Q: The target is the ribosomal protein S18 acetylase RimI-like enzyme from Bacillales.

Target sequence: MEQSFTIIQDIINEDFRATLAEPKDTEAVMALLTETAEWLRSQGSSQWSALLEGEDSHDTEGAIRRGDVFVFKKGGDVAGMVILMRKPSAWDSKLWGTRAHAKDGAVYLHRLAISRKHAKTGLGRSILDWATEGIQFEGKHTMRLDCGADNTTLNAFYARHGYTFVGDAEGYCTYEKSLGLNEC

Starting binder: DSEELREYAWELIDRAPFLGQSDRQLQEDIVADPETSDEEVLALIRELEADMAAGKIFGGANDHN

A: All structures and binding effects discussed here are computed predictions, not measurements.

Q: What comes of changing the binder's L to Q at position 26 and E to K at position 28?

A: Predicted binding is sharply reduced, and the starting design remains the incumbent. In its second helix, L26 rests against target L128 and Y158, while E28 forms a salt bridge with target R116. The mutant cannot be placed reliably. A polar amide in a hydrophobic spot could be responsible, as could a positive charge beside R116.

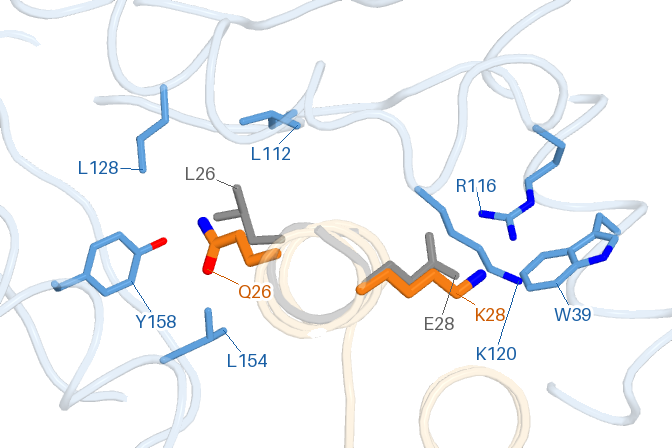
L to Q at position 26 and E to K at position 28, overlaid on the incumbent's pose, with old side chains gray, new ones orange and target residues, including R116, L128 and Y158, blue. Dashes in these pictures mark polar contacts in a single prediction; some don't hold up in repeat predictions, and the text doesn't count them.

Q: How about Q to H at position 21, R to T at 24, L to G at 26 and L to T at 44?

A: This mutant scores far below the incumbent, with no dependable binding geometry. Binder Q21 and R24 originally lie against target L40 and its neighbors, and L44 meets target T153. Glycine removes the hydrophobic side chain at 26 altogether, a plausible cost, though the four effects cannot be separated.

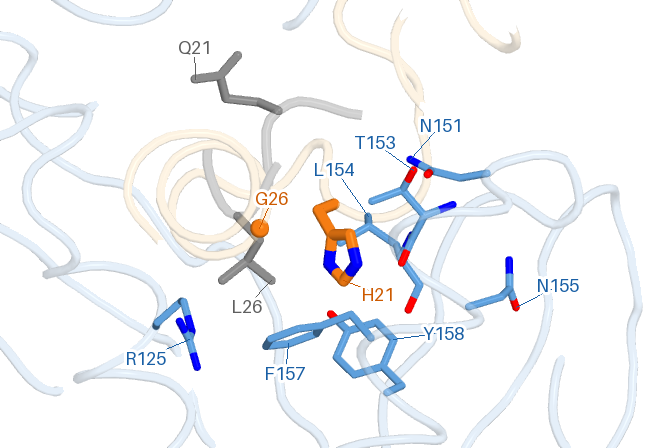
Q to H at position 21 and L to G at position 26, overlaid on the incumbent's pose, with target L154, F157 and Y158.

Q: And L to F at position 19, Q to H at 27, I to Q at 30 and D to E at 63?

A: Predicted affinity is much lower. In the incumbent, Q27 contacts target L154 and I30 contacts target F157, while the loop residues L19 and D63 make only glancing or backbone contacts. The mutant's placement is uncertain, but glutamine may be a poor partner for the F157 ring.

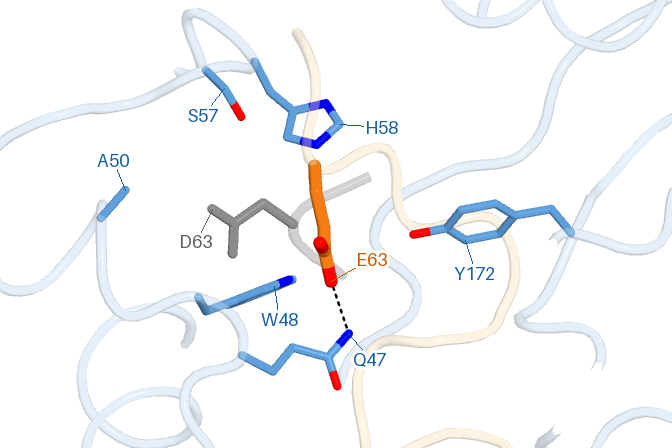
D to E at position 63, with target W48, S57 and H58.

Q: What follows from D to G at position 23, E to A at 28, D to E at 29 and E to P at 47?

A: They are predicted to destabilize the complex severely, leaving no trustworthy arrangement. Binder D23 normally sits against target C147 and L154, D29 hydrogen-bonds to the backbone of target G122, G124 and R125, and E47 bonds to target T152. Lengthening D29 could spoil its fit, and glycine and proline both tend to weaken helices.

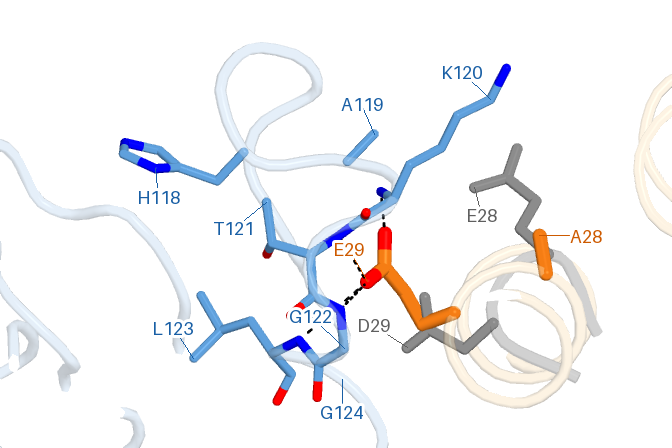
D to E at position 29 and E to A at position 28, with target K120, G122 and G124.

Q: What about G to K at position 59 and N to Q at position 65?

A: The modelled interface improves, and this mutant becomes the incumbent. In the binder's tail, G59 has no consistent partner, whereas K59 makes a salt bridge with target D150. Position 65 trades a hydrogen bond to the target's D146 backbone for a backbone pairing with R111 and contact with Y172. Either replacement may outweigh the accompanying loss of binder D33's salt bridge to target R125.

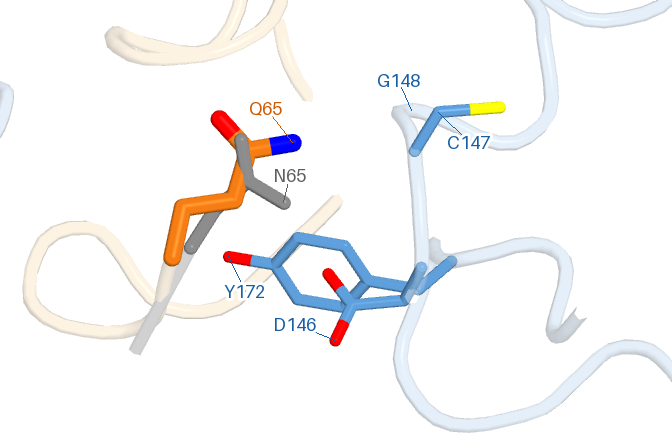
N to Q at position 65, with target D146 and Y172.

Q: How do D to E at position 14 and L to Y at position 19 fare?

A: Predicted binding is greatly reduced, and the binder's position becomes unclear. Its D14, in the first helix, touches target W39 and pairs with target R116 and K120; its L19 only grazes the target. Glutamate keeps the charge, so the extra length, or tyrosine's bulk in the loop, may be the difficulty.

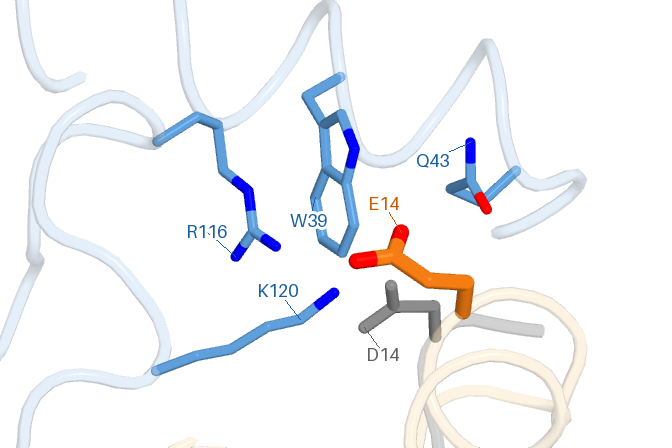
D to E at position 14, overlaid on the incumbent's pose, with target W39, R116 and K120.

Q: And D to Y at position 29 with F to V at position 58?

A: The pair scores far below the incumbent and yields no reliable complex. Tyrosine probably cannot reproduce the compact carboxylate's bonds to the target backbone around G122. Valine also offers less surface than binder F58, which contacts target Q47, G148 and Y172.

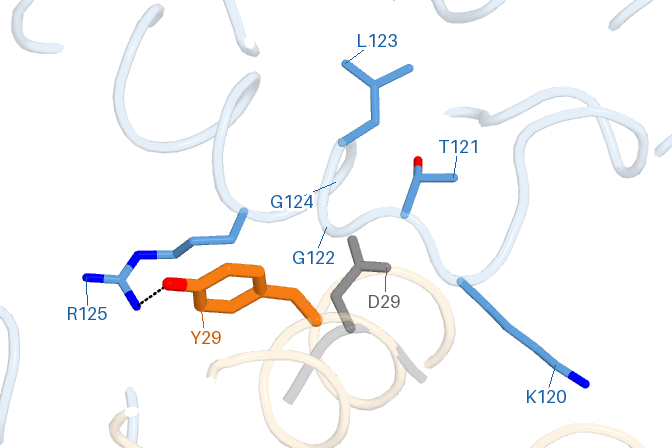
D to Y at position 29, with target G122, G124 and R125.

Q: What happens with G to A at position 20 and D to N at position 29?

A: Predicted affinity is far lower, with no settled placement. Asparagine has aspartate's size but lacks its charge, which suggests that the target's backbone amides prefer an anion. However, binder G20, although scarcely in contact, may allow a loop shape that alanine resists.

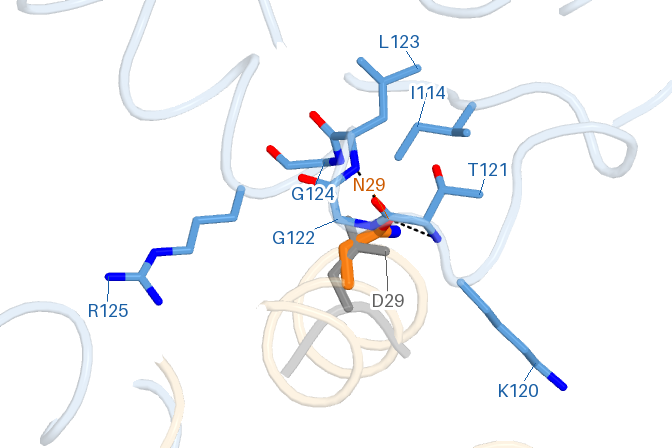
D to N at position 29, with target G122, G124 and R125.

Q: What of K to E at position 56 and N to L at position 62?

A: These replacements are predicted to destabilize the complex strongly, and the new contacts are unresolved. The incumbent's N62 hydrogen-bonds to target S46, which a leucine side chain cannot do. Its K56 lies at the edge of target D150, where glutamate might be repelled.

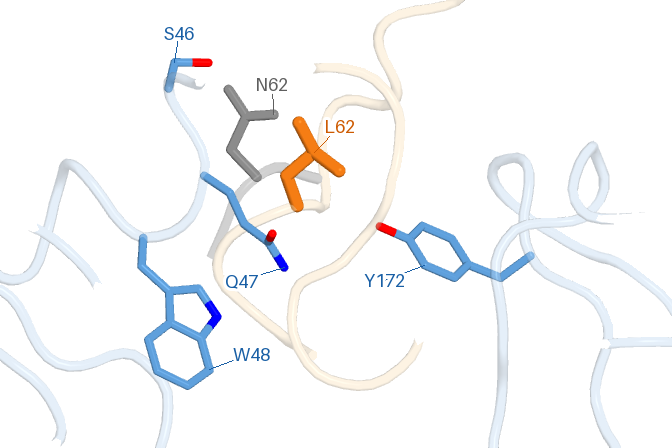
N to L at position 62, with target S46, Q47 and W48.

Q: How about Q to N at position 21, S to T at 22, Q to E at 25 and E to L at 28?

A: Predicted binding is improved, and all four enter the incumbent. N21 gives up contacts with target T36 and L40 but hydrogen-bonds to target W48. T22 and E25 preserve bonds to the target backbone at L112 and I114, respectively, and both add contact with L112. L28 only brushes target K120, so the former salt bridge to R116 is dispensable here. A closer fit around L112 may explain the gain.

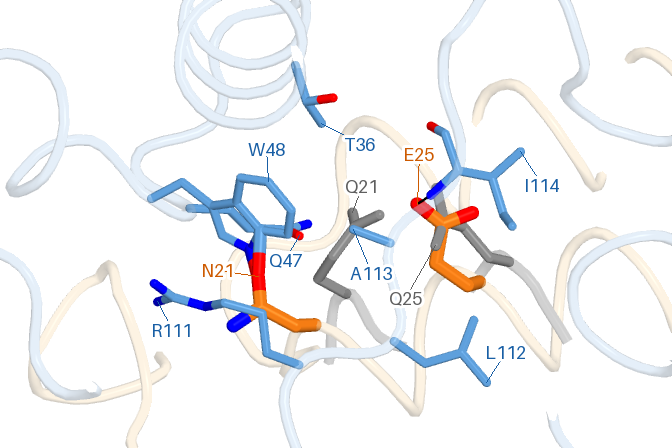
Q to N at position 21 and Q to E at position 25, with target W48, L112 and I114.

Q: And N to K at position 21, D to W at 23, A to W at 32 and N to W at 62?

A: The mutant scores far below the incumbent and has no credible bound arrangement. Binder D23 fits against target C147 and L154 while bonding to the G148 backbone, so tryptophan may crowd that site. Lysine could also disrupt the bond from position 21 to target W48. Binder A32 touches target K120, and N62 is now peripheral.

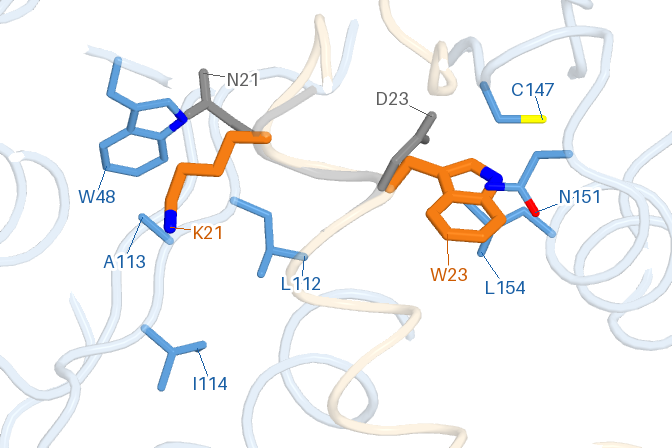
N to K at position 21 and D to W at position 23, overlaid on the incumbent's pose, with target W48, C147 and L154.

Q: What do I to L at position 30 and A to W at position 32 do?

A: Predicted binding is essentially unchanged, so the incumbent stays. L30 loses contact with target T153 but keeps F157, and W32 merely skims target K120. Small gains and losses occur elsewhere. Position 30 apparently accepts another aliphatic residue, and position 32 has room for bulk.

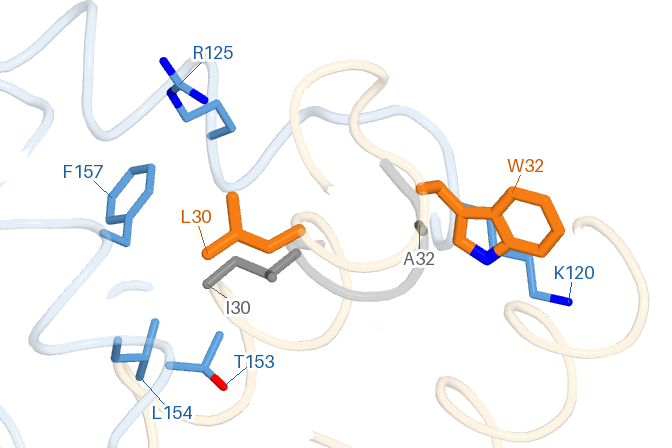
I to L at position 30 and A to W at position 32, with target K120, T153 and F157.

Q: What about D to N at position 23 and D to E at position 63?

A: The modelled interface deteriorates markedly. N23 stays against target C147 and L154 but bonds to Y158 instead of the G148 backbone. E63 keeps its backbone bond to target S57, yet binder H64 and Q65 lose theirs to target H110 and R111. The missing charge at 23 or a disturbed tail could each account for this.

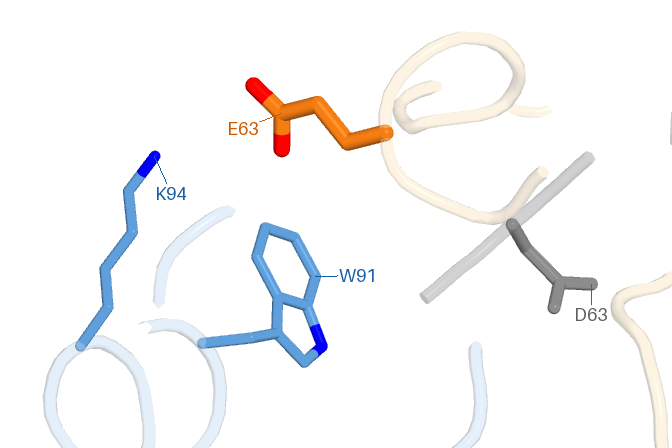
D to E at position 63, with the incumbent overlaid on the new pose and target W91 and K94 drawn.

Q: And A to S at position 16 with L to S at position 19?

A: Predicted affinity is much lower, and no placement is convincing. Binder A16 bonds to target Q47 through its backbone, and L19 hardly meets the target, so the contacts do not explain the result. These nonpolar side chains might support the binder's own loop.

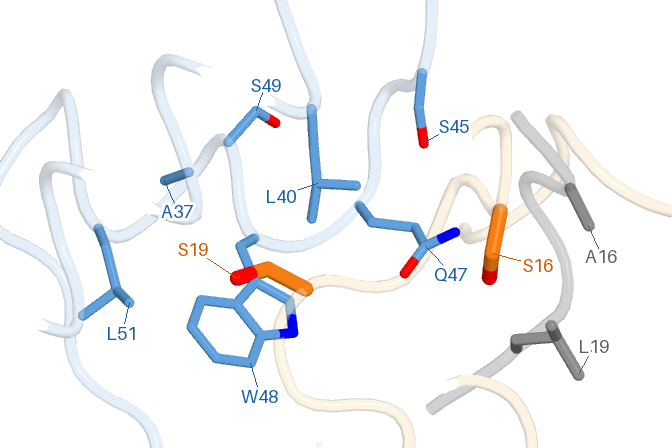
L to S at position 19 and A to S at position 16, overlaid on the incumbent's pose, with target L40, Q47 and W48.

Q: How do R to K at position 15, L to Y at 28, I to R at 30 and E to R at 47 fare?

A: Together they score far below the incumbent. K15 stays marginal and Y28 gains contact with target W39, but R30 exchanges contact with target T153 and F157 for a position near the positive R160. R47 loses the hydrogen bonds to target T152, and binder T22 lets go of target L112. Repulsion and lost anchoring probably outweigh the gains.

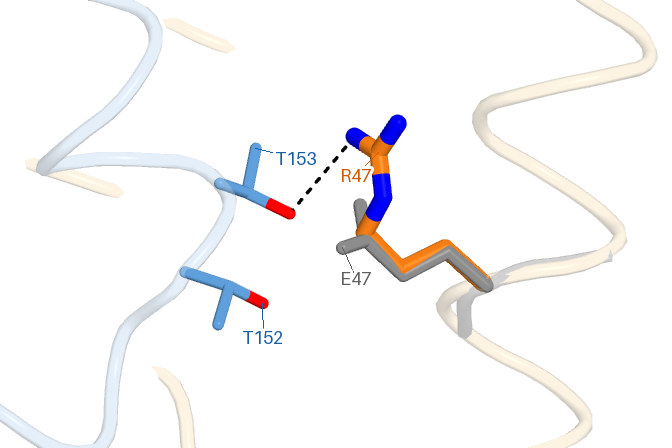
E to R at position 47, with the incumbent overlaid on the new pose and target T152 and T153 drawn.

Q: What comes of E to R at position 25, E to L at 47, K to M at 56 and A to S at 61?

A: Predicted binding is heavily reduced, with no dependable geometry. Binder E25 nestles against target L112 through I114, where arginine may be too large or be repelled by target R116. Leucine cannot supply E47's hydrogen bonds to target T152, nor methionine K56's salt bridge to target D150. Binder A61 has no steady partner.

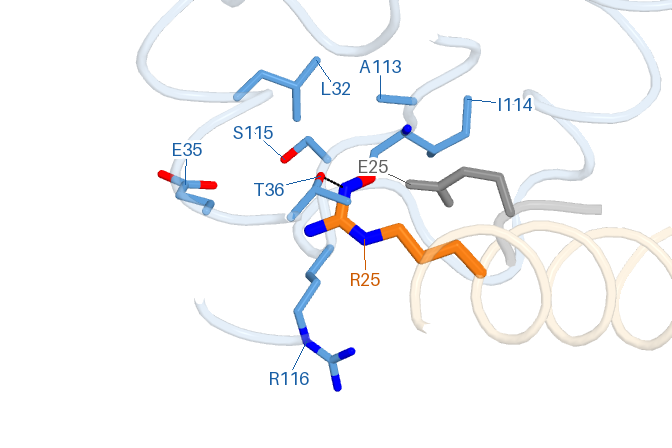
E to R at position 25, with target A113, I114 and R116.

Q: And W to F at position 10 with D to G at position 63?

A: This pair is predicted to stabilize the complex and joins the incumbent. F10 keeps the contact with target K120, while G63 loses the bond to target S57 and only grazes R111. Elsewhere, binder R15 gains contact with target W39 and binder P17 a backbone bond to target W48, although other contacts disappear. Glycine may let the tail settle differently, but neither replacement is isolated.

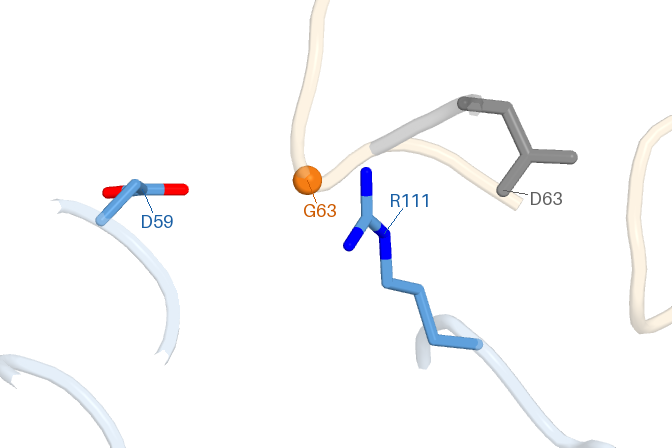
D to G at position 63, with the previous incumbent overlaid on the new pose and target D59 and R111 drawn.

Q: Which design is best overall?

A: This incumbent, which scores far above the start and has a confidently modelled interface. It carries F10, N21, T22, E25, L28, K59, G63 and Q65.

Final sequence: DSEELREYAFELIDRAPFLGNTDRELQLDIVADPETSDEEVLALIRELEADMAAGKIFKGANGHQ

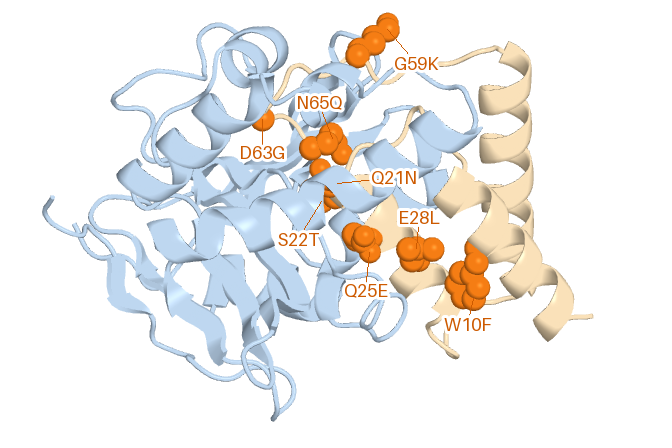
The whole final complex, with the target pale blue, the binder pale orange and side chains that differ from the start as orange spheres.

Q: What does this target want from a binder?

A: The predictions favor a second helix that combines bonds to the target backbone with hydrophobic contact. Binder T22 bonds to target L112, D23 to G148, and D29 to G122, G124 and R125, while E25 lies against target I114 and pairs with R116. Aliphatic side chains at 26 and 30 cover the target's patch of L154, F157 and Y158.

Around that core, the models favor glutamate at 47 for target T152, lysine at 56 for target D150, and an aromatic residue at 58 near target W48. Positions 10, 28 and 32 allow some variation, and 63 accepts glycine.

The predictions disfavor mutants that alter the aspartates at 23 or 29, put polar residues at 26 or 30, place arginine at 25 or 47, or replace L19. Because every mutant combines replacements, these preferences remain inferences.